# Mutating a minibinder against a GNAT acetyltransferase

The target is a GNAT family acetyltransferase from Alphaproteobacteria.

Target sequence: MRIRRARQEDIDALMAIRAGVRENRLSDPARVGRADYQEFLTLSTLWLCEIGGEVAGFAASDPRDGSIWALFVAPGHEGAGCGRALLARACADLRLAGWSEAWLTTEAGTRAERFYRRNGWLPQGVTADGDRVFRRALT

Starting binder sequence: NKRDEPPTPAERDALETLARRISALAGWLYENRGNAGSKQSKINRAALERVKRRYREHAEAAGVDPSSLQ

In silico complex, binder last:
């Protein structure tokens, strides 16, 4: 397993991973496109995980608001440690940007929600759309 | 003494990352200068000031002149 910064040529693979997951799917697929990934490349906050030369997952943080913008692991690569490693890099980016706390939203009752709870994230409300809000200190 | 040693690879990576973020935010603000009062412009200006402060802090810790940012 290898963690590295994403590059321009990786974006298609990342979009394919997001389109292939069963949880936290976009209600409107047009809400997130290539330009969004390009933005996080430009901010140097977009990371990916490779297993056997294949892109197995990715994460990005938004240094403008202290959020984890995305964390996705490709189906078939769950349980290999990619999610934890990617989350650590995304959190390190937010700490570098000066945040003392990170936040994110995720669909309730999912593997992702259980993952965040196991990794020390604390529930702190619900969005208007019904997603759970989680926060974690960045010490 | 702090200028007698070059930055470590980790210190250099942090400074380069912060410099890229500064450039990205400043570029966005320039492209959107006709909308300076917008919510997004206010957010991005605050973010730019935050990242500039972080750059100065890391530069001082690494023995790098903060004004050398290019």
């Amino acid at each position: 397993m290898r963690i590295r910064r994403a590059r321009q040529e990786d974006i298609d693979a990342l979009m394919a991973i997001r389109a292939g997951v069963r949880e936290n799917r976009l209600s409107d697929p047009a809400r997130v496109g290539r330009a969004d990934y390009q933005e996080f490349l430009t901010l140097s906050t977009l990371w990916l995980c490779e297993i056997g030369g294949e892109v197995a997952g990715f994460a990005a943080s938004d240094p403008r608001d202290g959020s984890i913008w995305a964390l996705f692991v490709a189906p078939g690569h769950e349980g290999a440690g990619c999610g934890r490693a990617l989350l650590a890099r995304a959190c390190a980016d937010l700490r570098l940007a000066g945040w003392s706390e990170a936040w994110l939203t995720t669909e309730a009752g999912t593997r992702a929600e259980r993952f965040y709870r196991r990794n020390g994230w604390l529930p702190q409300g619900v969005t208007a759309d019904g997603d759970r809000v989680f926060r974690r200190a960045l010490t | 003494n702090k200028r007698d040693e070059p930055p470590t690879p980790a210190e250099r990576d942090a400074l380069e990352t912060l410099a890229r973020r500064i450039s990205a935010l400043a570029g966005w603000l320039y492209e959107n200068r006709g909308n300076a009062g917008s919510k997004q412009s206010k957010i991005n200006r605050a973010a730019l000031e935050r990242v500039k402060r972080r750059y100065r802090e890391h530069a001082e810790a690494a023995g790098v002149d903060p004004s050398s940012l290019q």

Every structure and outcome here is a computed prediction, not a laboratory measurement.

## Design 1

How do the binder mutations R21->Q and R50->I affect binding?

Result: Predicted binding is greatly impaired, so the starting binder remains the parent sequence. In it, R21 on helix 1 forms a salt bridge with target D93, touches L43 and hydrogen-bonds to the backbone of both. R50 on helix 2 rests against target A97 and W99. The variant has no reliable placement, and neither mutation can be blamed alone.

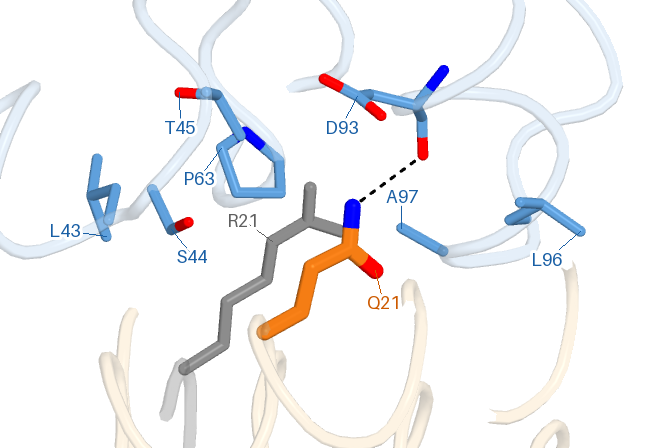
R21->Q near target L43, P63 and D93, with the old side chain gray, the new one orange and target residues blue. These views use one predicted model apiece and draw its polar contacts as dashes; a bond that most other predictions lack is treated as absent in the text.

## Design 2

Does the L18->N variant gain or lose affinity?

Result: It loses much of its predicted affinity. Binder L18, on helix 1, lies against target L96. With asparagine the complex becomes uncertain, plausibly because a polar amide is a poor partner for leucine.

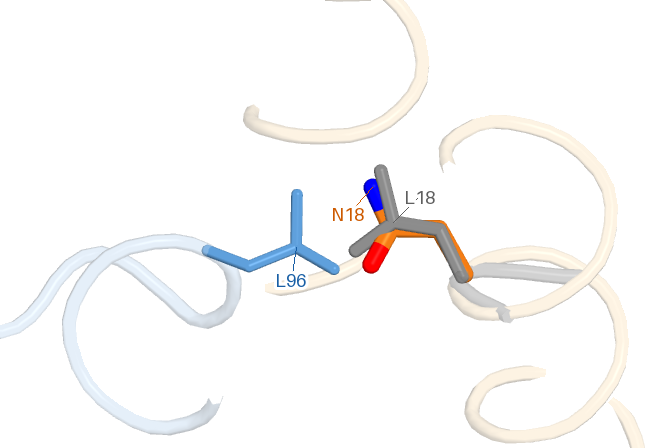
L18->N beside target L96, overlaid on the parent structure.

## Design 3

Does T17->D strengthen, weaken or preserve binding?

Result: It weakens binding sharply, by this prediction. Binder T17, on helix 1, hydrogen-bonds to target R5 and touches target L96. Aspartate could in principle pair with the arginine, but no dependable arrangement emerges. Losing threonine's methyl group and placing a charge near leucine may both be costly.

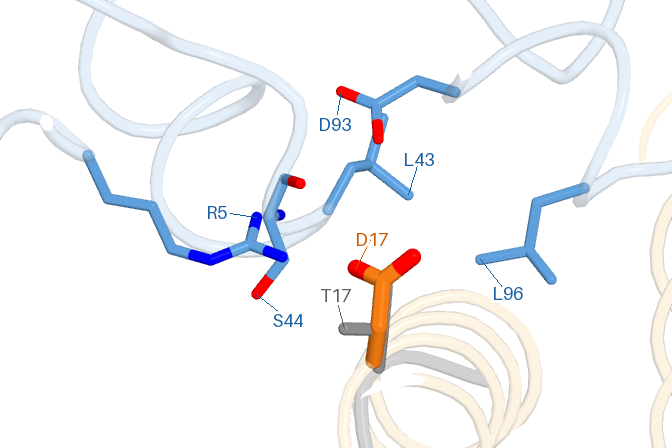
T17->D near target R5, D93 and L96, overlaid on the parent structure.

## Design 4

Do I43->Y and R50->F push affinity up or down?

Result: Far down, as modelled. Binder I43, on helix 2, only grazes target R64, while R50 meets target A97 and W99. Aromatic rings might seem suited to these neighbours, but the variant's placement is too uncertain to show what goes amiss.

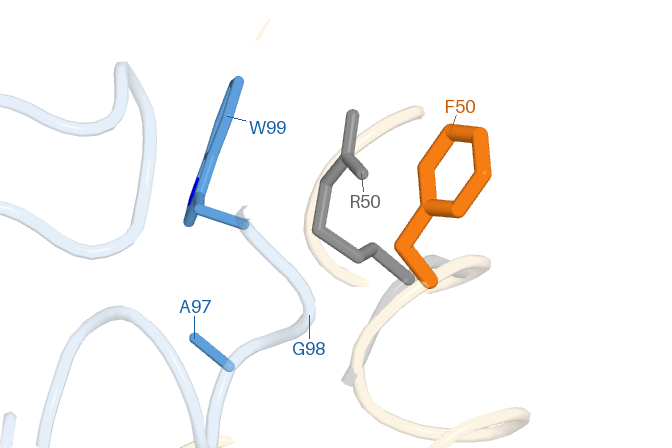
R50->F near target A97, G98 and W99, overlaid on the parent structure.

## Design 5

Do R21->Y and R50->I leave binding better or worse than in the parent sequence?

Result: Much worse, in the prediction. Tyrosine cannot keep the salt bridge to target D93, and isoleucine has less reach toward target W99. Either could matter, as no trustworthy new contacts are available to separate them.

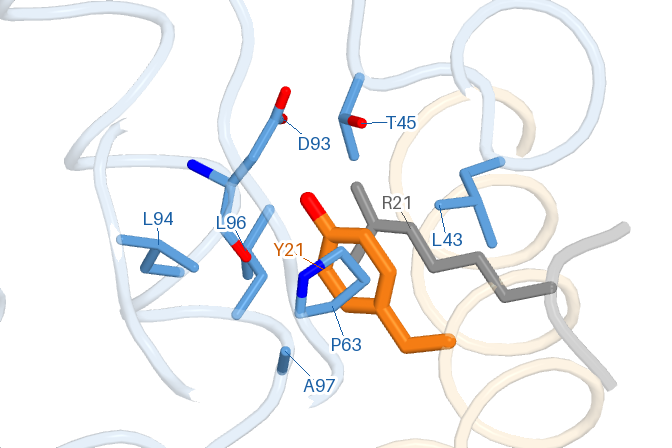
R21->Y among target L43, P63, D93 and L96.

## Design 6

What is the binding outcome of R21->E with Q40->A?

Result: Predicted binding is impaired. Binder E21 settles against target P63 but gives up arginine's bonds to target L43 and D93. On helix 2, A40 loses glutamine's faint contact with target R64. An acid near target D93 may be unfavorable, though the two mutations are not tested separately.

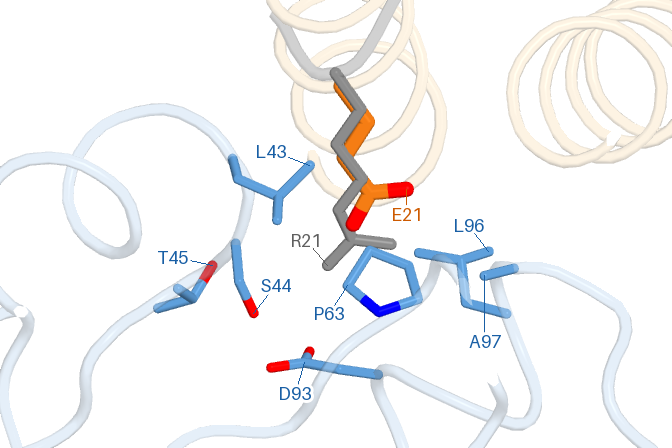
R21->E among target L43, P63 and D93.

## Design 7

Is affinity gained or lost with L18->E?

Result: A large loss is predicted. Glutamate puts a charge where the binder's leucine meets target L96, and no convincing complex forms. As with asparagine, the likely cost is the nonpolar contact.

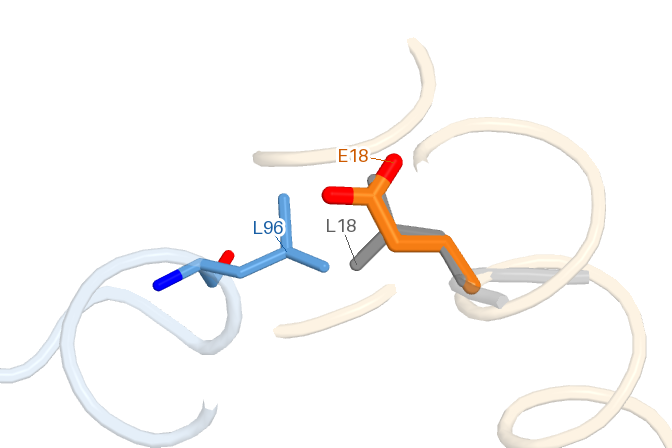
L18->E beside target L96, overlaid on the parent structure.

## Design 8

What is your best estimate: does A24->F strengthen, weaken or preserve binding?

Result: It greatly weakens predicted binding. The small binder A24, on helix 1, sits against target T42. A phenyl ring may be hard to accommodate there, although the variant yields no reliable contacts to confirm this.

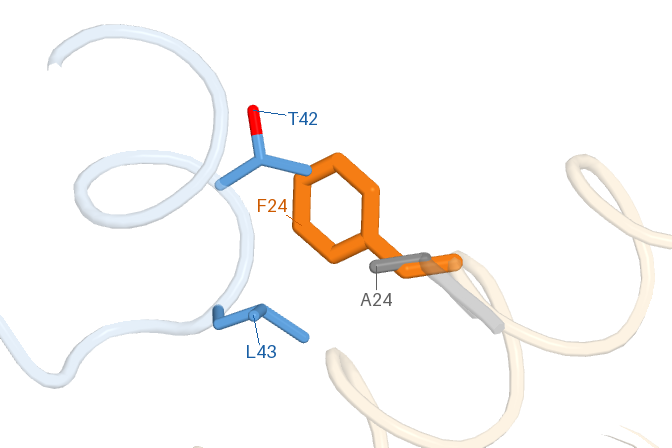
A24->F near target T42 and L43, overlaid on the parent structure.

## Design 9

Which way do L18->W and R50->F move affinity?

Result: Steeply down, by computation. Bulky rings replace the binder side chains that meet target L96, A97 and W99, and the binder finds no clear seat. Hydrophobicity alone seems insufficient, but the loss cannot be assigned to one position.

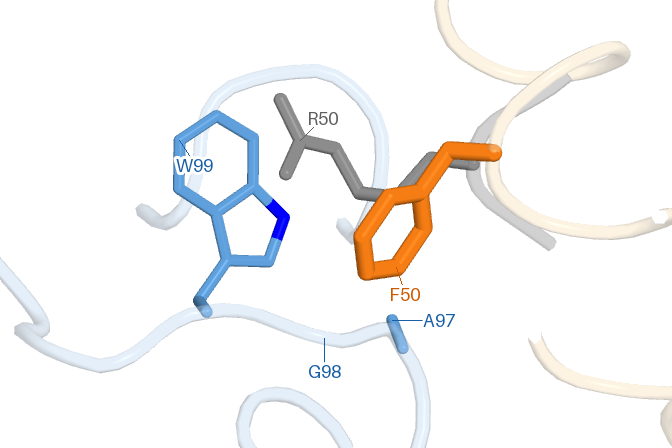
R50->F beside target A97, G98 and W99, overlaid on the parent structure.

## Design 10

Is binding better or worse with R20->Y and R54->T?

Result: Far worse, as predicted. Tyrosine removes a like-charge pairing between binder R20 and target R5. However, binder R54, on helix 2, hydrogen-bonds to the backbone of target R95 and L96 and lies along A97 and G98. Threonine is probably too short to do this, which may explain the poorly defined complex.

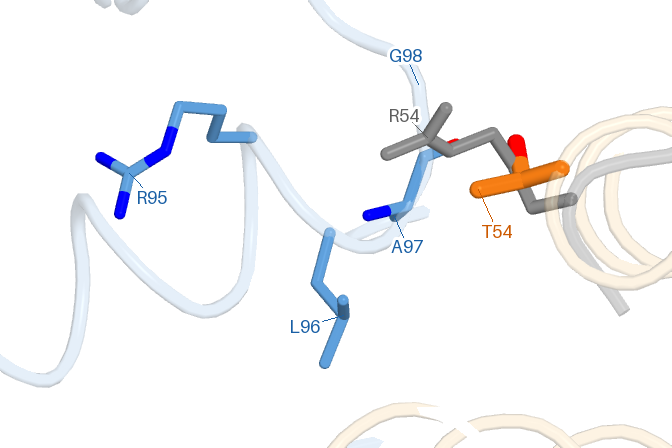
R54->T near target R95, L96, A97 and G98.

## Design 11

How would you characterise binding after T17->S and R54->I?

Result: Modelled binding is severely impaired, with no settled placement. Serine keeps a hydroxyl for target R5 but offers less surface to target L96. Isoleucine's side chain cannot donate hydrogen bonds to the target backbone. Both changes may contribute.

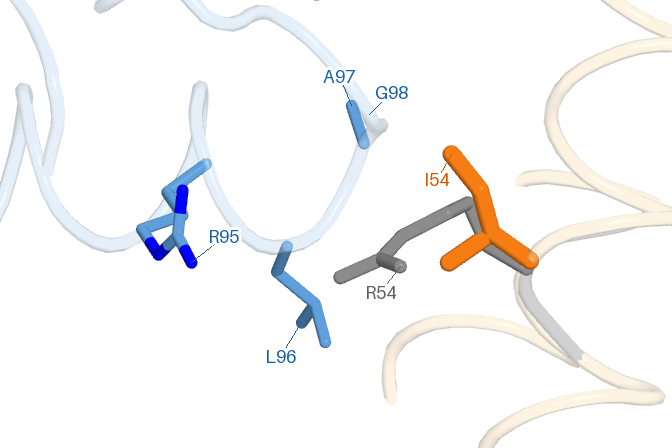
R54->I near target R95 through G98, overlaid on the parent structure.

## Design 12

Does the binder gain or lose affinity with L18->P?

Result: It is predicted to lose heavily. Proline removes the leucine that meets target L96 and, lacking a backbone NH, may also distort helix 1. The complex is too uncertain to distinguish these effects.

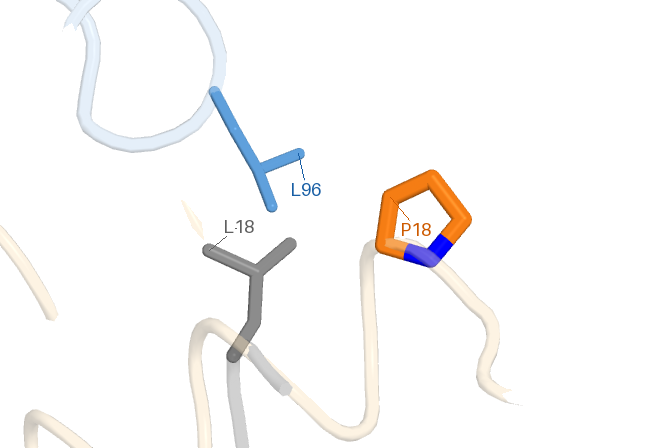
L18->P beside target L96, overlaid on the parent structure.

## Design 13

Would you expect N44->D to strengthen, weaken or preserve binding?

Result: It weakens computed binding by a wide margin. Binder N44, on helix 2, just brushes target R64, so aspartate could offer a salt bridge. Yet the variant has no credible placement, and the contacts do not explain why.

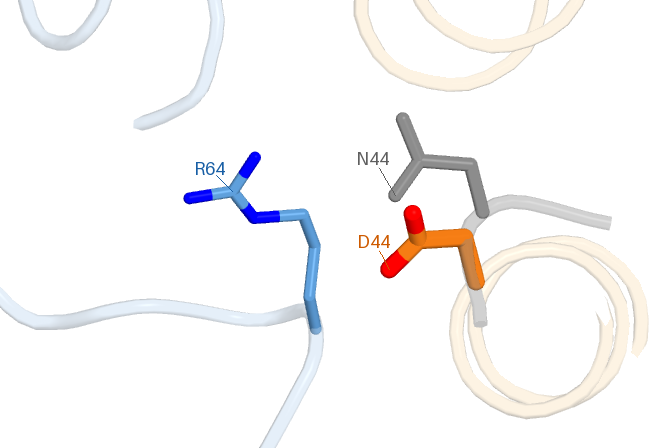
N44->D beside target R64.

## Design 14

Does A24->V send affinity up or down?

Result: Far down, in the model. Valine adds bulk where the binder's alanine meets target T42, and its branched side chain suits helices less well. Either effect could account for the ill-defined complex.

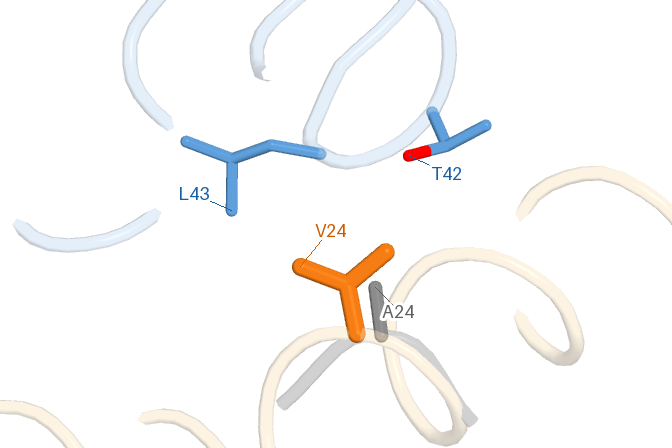
A24->V near target T42 and L43.

## Design 15

Do A24->F and Y30->E give better or worse binding than the parent sequence?

Result: Worse, by prediction. Binder F24 touches target E39 and L43 as well as T42, so a wider contact is no guarantee of improvement. The loss is milder than with A24->F alone, but binder position 30 has no steady target contact before or after, leaving that difference unexplained.

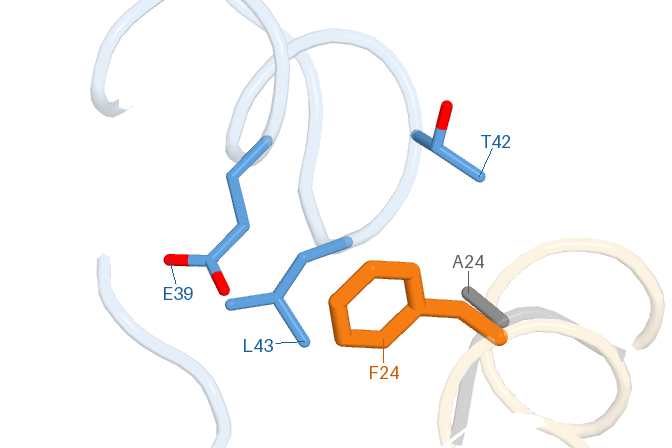
A24->F near target E39, T42 and L43.

## Design 16

What happens to binding with R50->I and R54->L?

Result: Expected binding is badly impaired, and the binder's position is unresolved. Both helix 2 arginines facing the target stretch from R95 to W99 become shorter hydrocarbons. Their reach and R54's hydrogen bonds are probably missed.

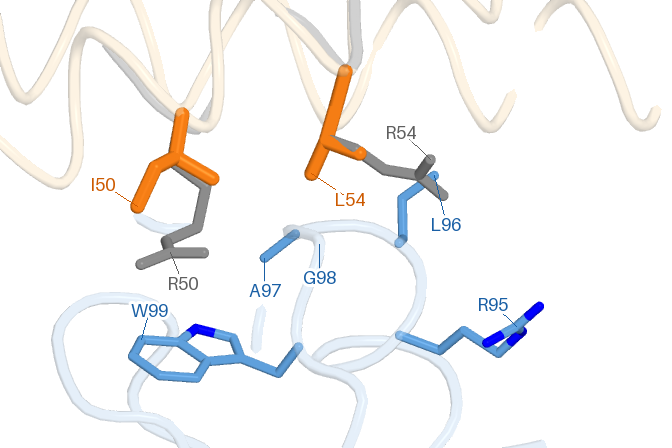
R50->I and R54->L near target R95 through W99, overlaid on the parent structure.

## Design 17

Does the variant with R21->V and N44->D gain or lose affinity?

Result: It gains greatly in predicted affinity and becomes the parent sequence. Binder V21 trades arginine's bonds to target L43 and D93 for nonpolar contact with target P63, while D44 forms a salt bridge with target R64. Along helix 1, binder A14, R20 and W28 now meet target L96, S44 and E39, respectively.

The smaller residue at 21 may let that helix settle more fully. Still, valine is not tested alone and N44->D alone is harmful, so the credit belongs to the pair.

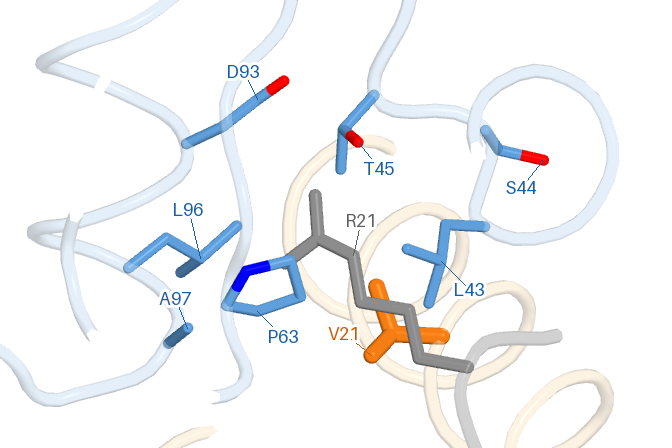
R21->V among target L43, P63 and D93.

## Design 18

Does V21->M strengthen, weaken or preserve the new parent sequence's binding?

Result: It strengthens predicted binding, and M21 is carried forward with D44. Methionine keeps the contact with target P63 and also reaches target A97, suggesting that a longer, flexible nonpolar chain fills this space better. Binder D13 recovers the salt bridge to target R5 seen at the start, and binder W28 adds contact with target R64.

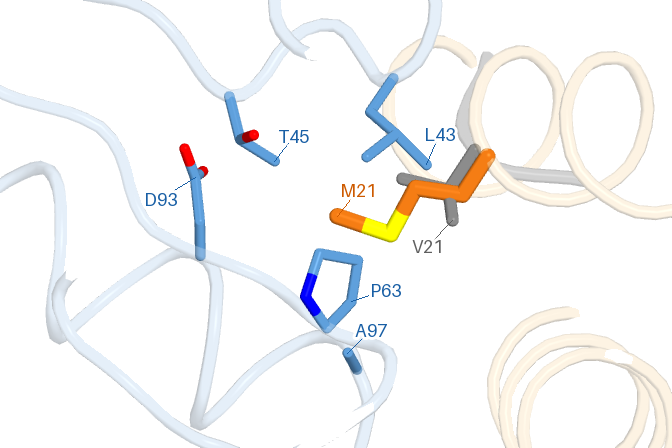
V21->M near target P63 and A97.

## Design 19

Does M21->K push affinity up or down?

Result: Sharply down, as computed, so M21 stays. Lysine is similarly long and flexible but brings a charge toward nonpolar target P63 and A97. That mismatch may explain why no reliable complex emerges, despite target D93 nearby.

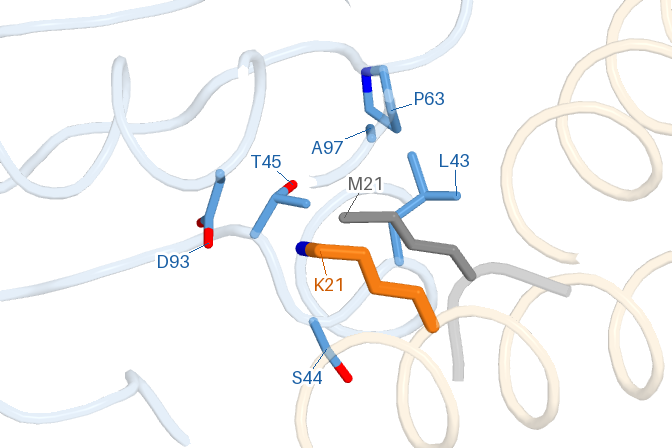
M21->K near target P63, D93 and A97.

## What this target wants from a binder

The best overall is design 18, which carries R21->M and N44->D and is predicted to bind far better than the starting binder, with a well-defined interface.

Final sequence: NKRDEPPTPAERDALETLARMISALAGWLYENRGNAGSKQSKIDRAALERVKRRYREHAEAAGVDPSSLQ

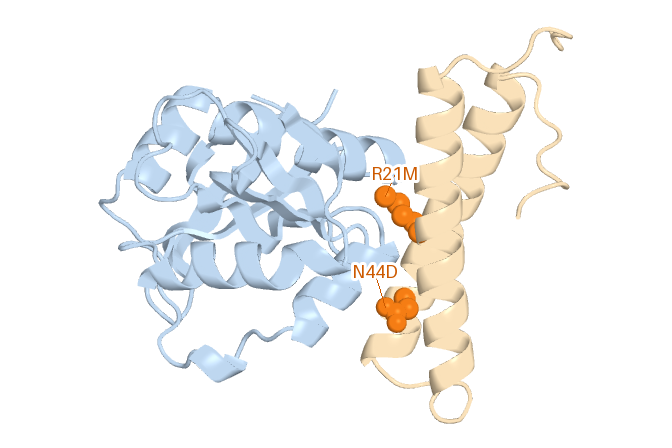
The final complex, with the target pale blue, the binder pale orange and its changed side chains, M21 and D44, as orange spheres.

On binder helix 1, the predictions favor a largely nonpolar face: leucine at 18 against target L96, methionine at 21 against target P63 and A97, and a small alanine at 24 against target T42 and L43. Binder W28 extends this face across target E39, T42, L43 and R64, while binder D13 and T17 supply polar partners for target R5.

On helix 2, they favor keeping R50 and R54 along the target stretch from R95 to W99, although these arginines are only ever changed in double mutants. Aspartate at 44 is favored only alongside valine or methionine at 21. Its salt bridge to target R64 is not among the final design's contacts, so its role remains uncertain.

The predictions argue against polar residues or proline at binder position 18, aspartate at 17, lysine at 21 and extra bulk at 24. They also show that a mutation that is harmful alone can belong to a favorable pair.